# Mutating a minibinder against an archaeal MoaD/ThiS family protein

The target is a MoaD/ThiS family protein from Candidatus Bathyarchaeota archaeon.

Target sequence: MKVTVELLGFLADLAKGKSRFKMEIEAERPTVLTAVKVLGERFGLELERNLVENLYGEVRKAVLILLNGVEVSVLSGLETPIGEGDKITFIPISSGG

Starting binder sequence: MDELVEKHYRAFKKLEAYIKSQGGYLSKTIVDALKAFRALAEKFDPEDPEVKEQLRIIDEKLS

This is the structural model for those sequences.
Amino acid sequence: MKVTVELLGFLADLAKGKSRFKMEIEAERPTVLTAVKVLGERFGLELERNLVENLYGEVRKAVLILLNGVEVSVLSGLETPIGEGDKITFIPISSGG
Amino acid sequence: MDELVEKHYRAFKKLEAYIKSQGGYLSKTIVDALKAFRALAEKFDPEDPEVKEQLRIIDEKLS
């Protein structure tokens, strides 16, 4: 299935300068965390580490993750299900963080 | 519901901080995010001070 990814600020630099693109996800029950892992596979661990904070994949406190405009902490966090045509936006909150 | 309102408001304050760090510039992505934040906030108690503040700020930015 395909989702649209948007990486704002320095996060785009960690994705070879790509700030908006479609991304294929091949998993049976994909979540926001699934998308983070695919981004890490595609662009490297530095990007992935900037999106998640610990071993359990907790979102970094200095990053906002929006699923179709709704911040995921209002939903199920990184375990929030994603589907075909969803838009996932990653916003860095702190430049030093 | 109070927990949901608080989480939503805290997320909004983070978005507001990002916009400030960009000198107030509103990309299409941020405009769409503000509209989504507004749509959800409009489902909350209109007498809640945090809801009122959030809606006022969003409307100002989108005007």

All structures and effects described here are computed, not measured, and real binding may differ.

## 1. A36S

Binder Ala36, in helix 2, rests against Gly69 in a target loop. With serine in its place, the variant is predicted to bind better and becomes the template for further mutations. Ser36 keeps the same contact. A small polar group may suit the exposed backbone around a glycine, although no new hydrogen bond appears.

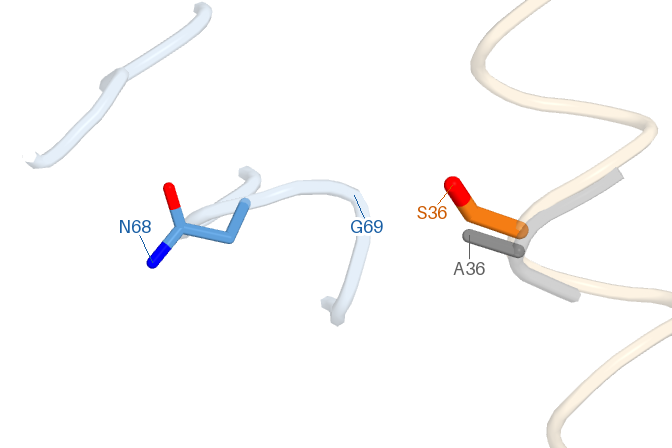
A36S beside target Asn68 and Gly69, with the old side chain in gray, the new one in orange and target residues in blue. Each close-up shows one of several predicted models, with close polar atoms joined by dashes; the text goes by what most predictions agree on, which may be fewer bonds.

## 2. A11I

Ala11, in binder helix 1, lies against the target's Glu71. Isoleucine here is predicted to bind far worse, and the template is kept. The variant has no reliable placement on the target, perhaps because a larger, β-branched side chain fits poorly where a methyl group sat.

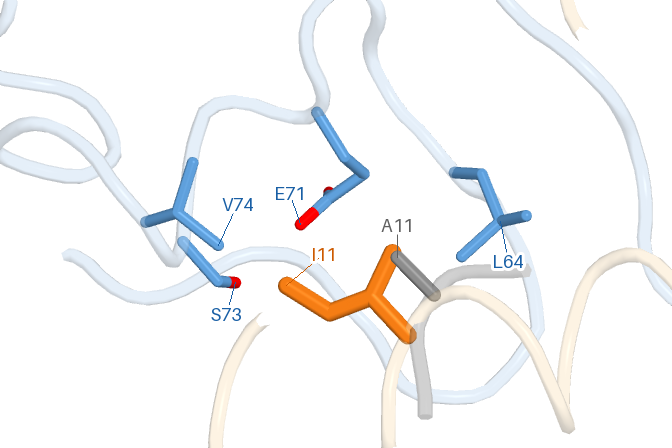
A11I with target Leu64, Glu71, Ser73 and Val74.

## 3. A11E and Y18M

These mutations replace Ala11, next to target Glu71, and Tyr18, whose ring covers target Leu8, Ile91 and Pro92 from helix 1. Predicted binding is far worse, so neither is retained. The complex is too uncertain to inspect. Charge repulsion from Glu71 and loss of the aromatic ring are both plausible causes.

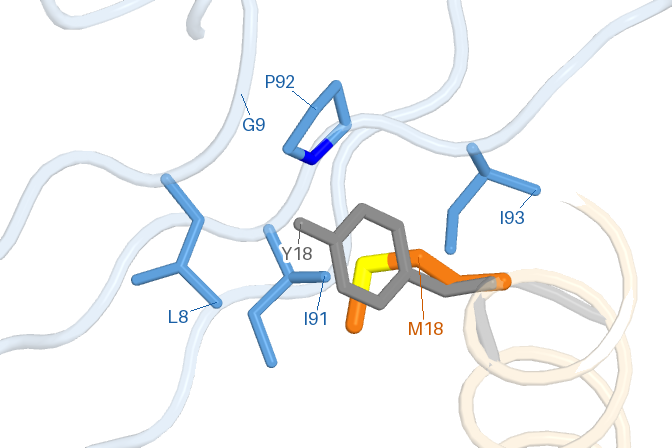
Y18M, with the variant laid onto the earlier design's pose, near target Leu8, Gly9, Ile91, Pro92 and Ile93.

## 4. L4I and A11V

Leu4 in helix 1, which contacted target Val74 in the starting design, becomes isoleucine, while Ala11 beside target Glu71 becomes valine. The pair is predicted to bind far worse and is dropped. No dependable binding geometry emerges. Both new residues are β-branched and less favorable in a helix, so either could contribute.

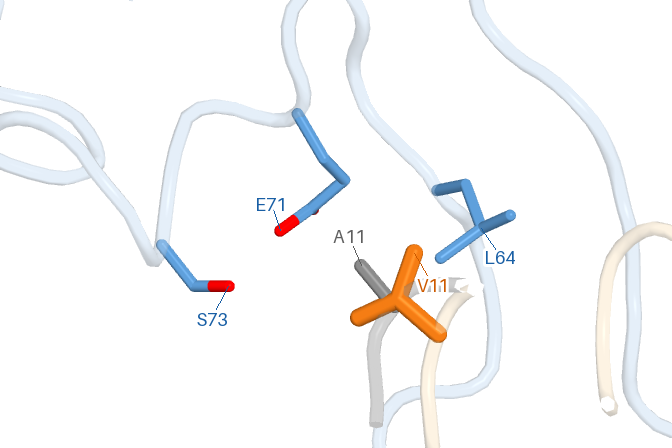
A11V with target Leu64, Glu71 and Ser73.

## 5. L4K and Y18N

Polar residues now replace Leu4, at target Val74, and Tyr18, at target Leu8, Ile91 and Pro92. This variant is predicted to bind worse, leaving the template unchanged.

Lys4 only grazes Val74. Asn18 retains Ile91 and hydrogen-bonds to the Pro92 backbone, but no longer reaches Leu8, while binder Ile30 gains contact with Ile91. The new interactions probably fail to repay the nonpolar contact lost at the two sites.

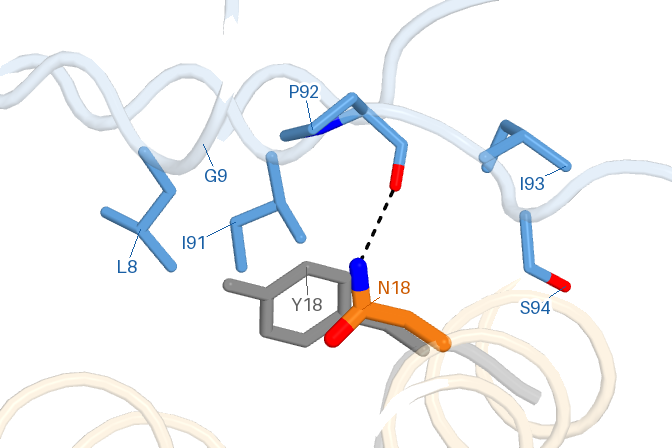
Y18N with target Leu8, Gly9, Ile91, Pro92, Ile93 and Ser94.

## 6. L15T

Leu15 in helix 1 meets Leu64 on a target strand. Exchanging it for threonine gives far worse predicted binding, and leucine stays. The variant cannot be positioned with confidence. Shorter and more polar, threonine may cover Leu64 poorly or weaken the binder's own helical packing.

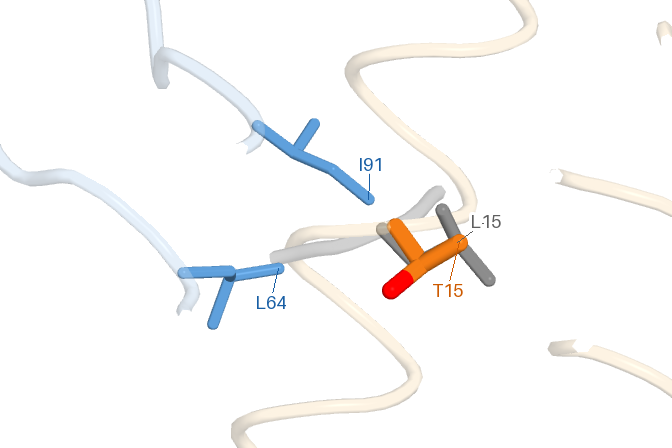
L15T with target Leu64 and Ile91.

## 7. H8V and T29G

His8 in helix 1 only brushes target Val74 in this template. Thr29 in helix 2 hydrogen-bonds to target Glu6 and touches Leu8. With valine and glycine in their respective places, the binder is predicted to bind far worse, and both mutations are discarded.

The arrangement of the complex is uncertain. Glycine removes the hydrogen-bonding side chain and tends to loosen helices, but H8V may share the responsibility.

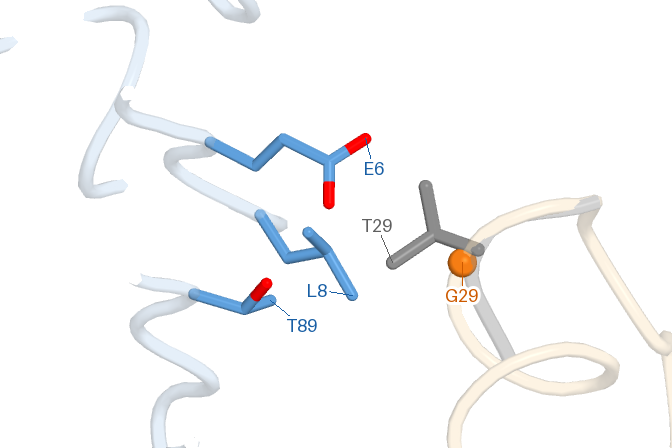
T29G, with the variant laid onto the earlier design's pose, near target Glu6, Leu8 and Thr89.

## 8. A17I and A33V

Two alanines are enlarged: Ala17 in helix 1, which has no consistent target contact, and Ala33 in helix 2, which just reaches target Leu66. The variant is predicted to bind better and becomes the template.

Ile17 now meets target Ile93, and Val33 sits firmly against Leu66. Each seems to fill space beside a hydrophobic target residue, though their separate contributions are unknown.

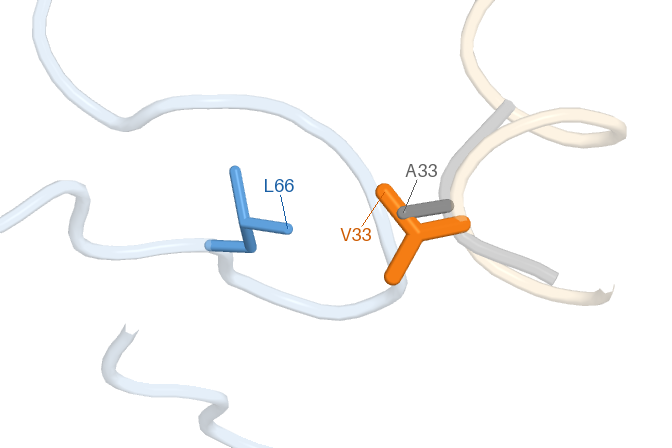
A33V with target Leu66.

## 9. A11I

On the new template, isoleucine again replaces Ala11 beside target Glu71. Binding is predicted to be worse, so alanine remains. Ile11 touches target Leu64 as well as Glu71, and binder Lys7 gains a hydrogen bond to the target's Ser73 backbone. These added contacts do not explain the decline, and may come at the price of a strained fit.

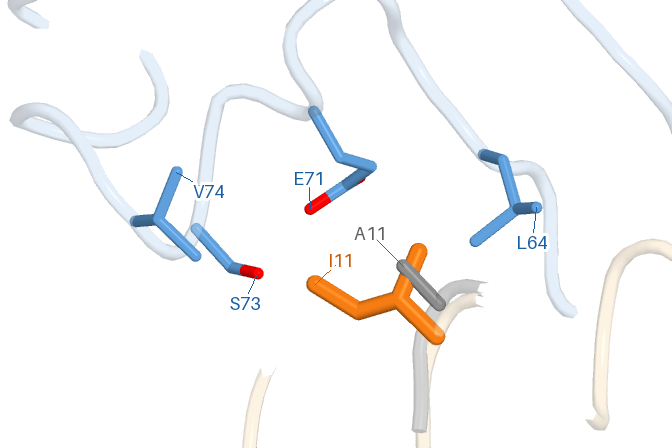
A11I with target Leu64, Glu71, Ser73 and Val74.

## 10. I30F

Ile30 in helix 2 leans on target Leu8. The phenylalanine variant is predicted to bind far worse and is set aside. It finds no convincing position on the target. Since both residues are hydrophobic, shape is the likelier problem: a rigid ring may not fit this space.

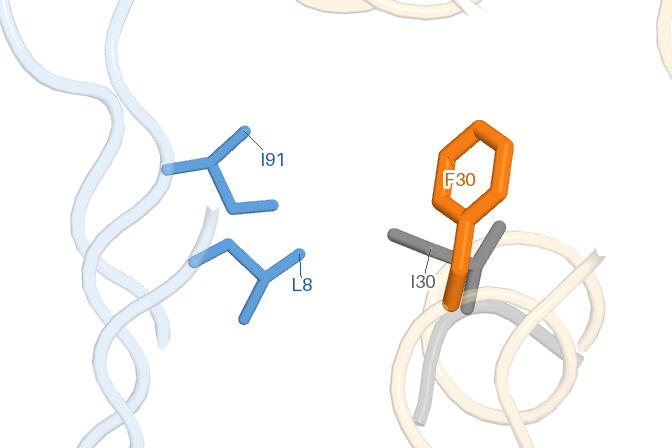
I30F with target Leu8 and Ile91.

## 11. D48N and Q54M

Neither Asp48, in a binder loop, nor Gln54, in helix 3, has a lasting contact with the target. Changed to asparagine and methionine, they give a variant that is predicted to bind far better, and it takes over as the template.

Both new residues also stay clear of the target, while binder Lys7 gains contact with target Val74. That alone hardly explains so large a change. An indirect effect through the binder's fold or charge is possible, and neither mutation can be credited individually.

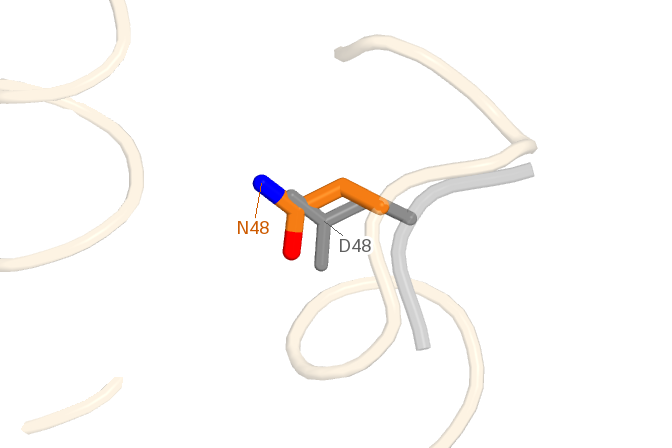
D48N, with no target residue close enough to be drawn.

## 12. K7T and Y18H

Lys7 in helix 1 hydrogen-bonds to the target's Ser73 backbone and lies against Val74, while Tyr18 spans target Leu8, Ile91 and Pro92. Substituting threonine and histidine is predicted to make binding worse, and the template stands.

Thr7 touches Ser73 and Val74 but lacks the hydrogen bond. His18 keeps Ile91 and Pro92 and bonds to the Pro92 backbone, yet gives up Leu8, as Asn18 did. Shorter reach at either position could account for the result.

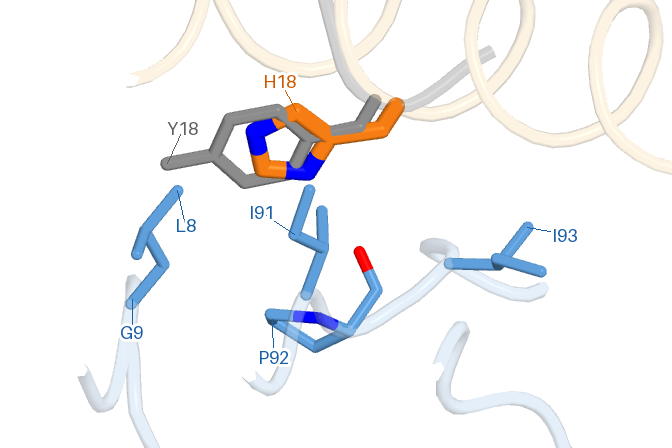
Y18H with target Leu8, Gly9, Ile91, Pro92 and Ile93.

## 13. A11I

Ala11, still against target Glu71, is changed to isoleucine in the current template. The prediction is far worse binding, and the mutation is not kept.

Ile11 retains Glu71, and binder His8 settles against target Val74. However, binder Ile17 loses target Ile93, and Phe37 in helix 2 loses target Leu66. Losses on both helices suggest that the extra bulk shifts the whole binder.

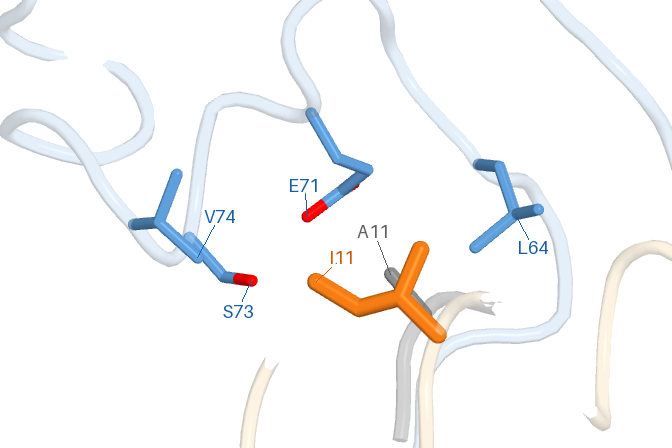
A11I with target Leu64, Glu71, Ser73 and Val74.

## 14. A11I and E42R

The same mutation beside target Glu71 is paired with a charge reversal at Glu42, a helix 2 residue with no regular target contact. This combination is also predicted to bind far worse and is rejected.

Ile11 reaches target Leu64 and Glu71, while Arg42 stays off the interface. Binder Ile17 and Phe37 again lose their partners, so A11I is probably enough to explain the outcome.

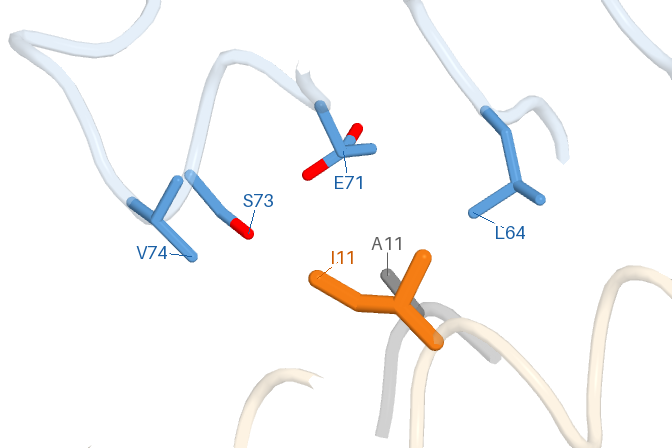
A11I with target Leu64, Glu71, Ser73 and Val74.

## 15. K7L and L40N

Leucine replaces Lys7, which engages target Ser73 and Val74. Asparagine replaces Leu40 in helix 2, which lightly touches target Val70 and Val74. Far worse binding is predicted, so the template is unchanged.

Leu7 keeps Val74 but cannot make lysine's hydrogen bond, and Asn40 only skims Val70. Binder His8 gains contact with Val74, while Phe37 parts from target Leu66. The missing bond, the new polarity at position 40, or both may unsettle the interface.

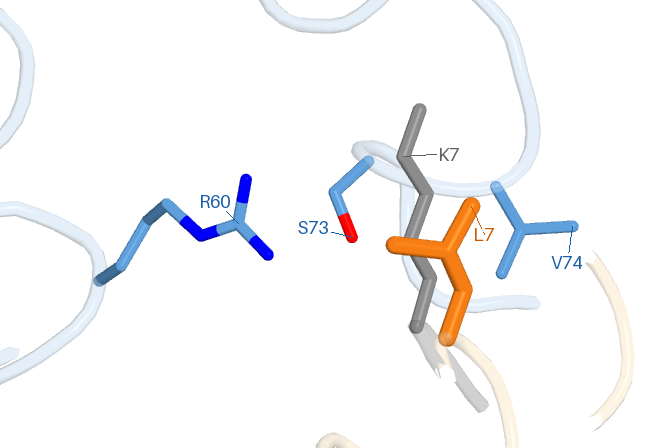
K7L with target Arg60, Ser73 and Val74.

## 16. A11I and K28E

Here the replacement of Ala11 at target Glu71 accompanies a charge reversal at Lys28, a helix 2 residue without a stable target contact. The variant is predicted to bind far worse, and neither mutation is carried forward.

Glu28 stays off the interface and Ile11 remains against Glu71. As with A11I alone, binder His8 gains target Val74 and Phe37 loses target Leu66, which points to position 11 as the likely cause.

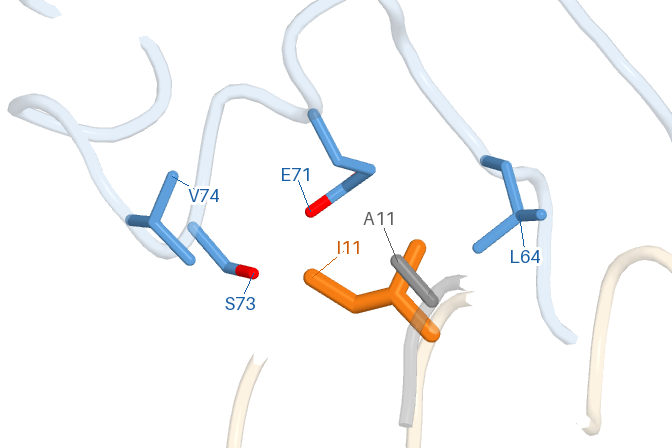
A11I with target Leu64, Glu71, Ser73 and Val74.

## 17. T29Y and I30E

Thr29 hydrogen-bonds to target Glu6 and touches both it and Leu8, and Ile30 also rests on Leu8. With tyrosine and glutamate at these positions, predicted binding is worse, and the template is retained.

Tyr29 contacts target Glu6, Leu8 and Arg20 without the hydrogen bond, and Glu30 has little contact with Leu8. Binder Tyr18 gains a hydrogen bond to the target's Gly9 backbone, and Val33 reaches target Ile91. These gains apparently do not offset losing the Glu6 bond and placing a charge beside a hydrophobic patch.

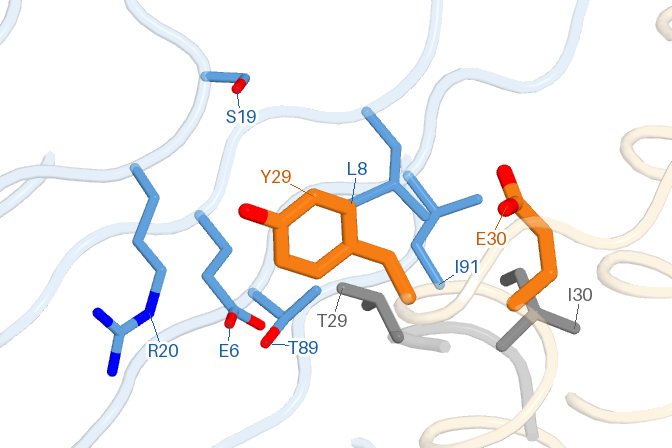
T29Y and I30E with target Glu6, Leu8, Ser19, Arg20, Thr89 and Ile91.

## 18. H8Q and A11I

Glutamine replaces His8, at the fringe of target Val74, and isoleucine replaces Ala11 at target Glu71. The variant is predicted to bind about as well as the template, which stays in place.

Gln8 remains marginal to Val74, Ile11 touches target Leu64 and Glu71, and no contacts are lost elsewhere. Because A11I alone is far worse in predictions on this template, H8Q appears to compensate. The flexible glutamine may let helix 1 accommodate isoleucine, though the contacts do not show how.

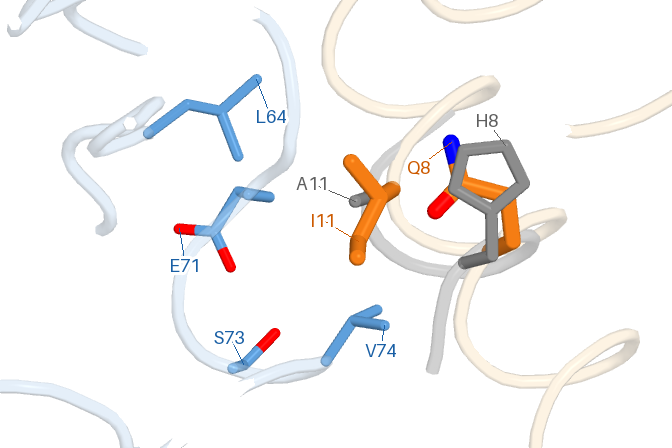
A11I and H8Q with target Leu64, Glu71, Ser73 and Val74.

## The final design

The best design overall is variant 11, which carries A17I, A33V, A36S, D48N and Q54M. It is predicted to bind far better than the starting binder, with a confidently modelled interface.

Final binder sequence: MDELVEKHYRAFKKLEIYIKSQGGYLSKTIVDVLKSFRALAEKFDPENPEVKEMLRIIDEKLS

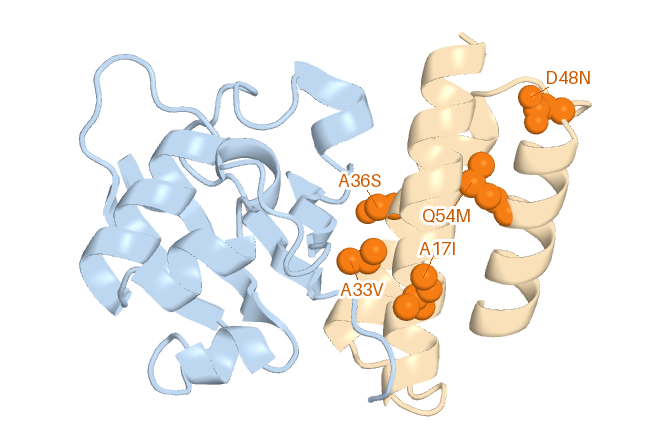
The final complex, with the target in pale blue, the binder in pale orange and side chains that differ from the start as orange spheres.

## What this target wants from a binder

The predictions favor close-fitting, largely nonpolar cover over the target's strands and the adjoining Ile93. On binder helix 1, Tyr18 spans Leu8, Ile91 and Pro92, Lys14 lies along Leu64 and Ile93, and Ile17 adds to the cover of Ile93. On helix 2, Ile30 meets Leu8, while Val33 and Phe37 share Leu66.

Around this patch, the favored residues are a long hydrogen-bond donor, Lys7, for the target's Ser73 backbone, a hydroxyl-bearing Thr29 for Glu6, and a small Ser36 against Gly69. Every variant replacing Lys7, Tyr18 or Thr29 has worse predicted binding, though each also carries a second mutation. Asn48 and Met54 are favored as a pair despite lying off the interface.

The predictions argue against threonine at binder position 15, an aromatic ring or possibly a charge at position 30, and bulk at position 11. Alanine is the safest choice there, opposite target Glu71, and isoleucine breaks even only alongside Gln8.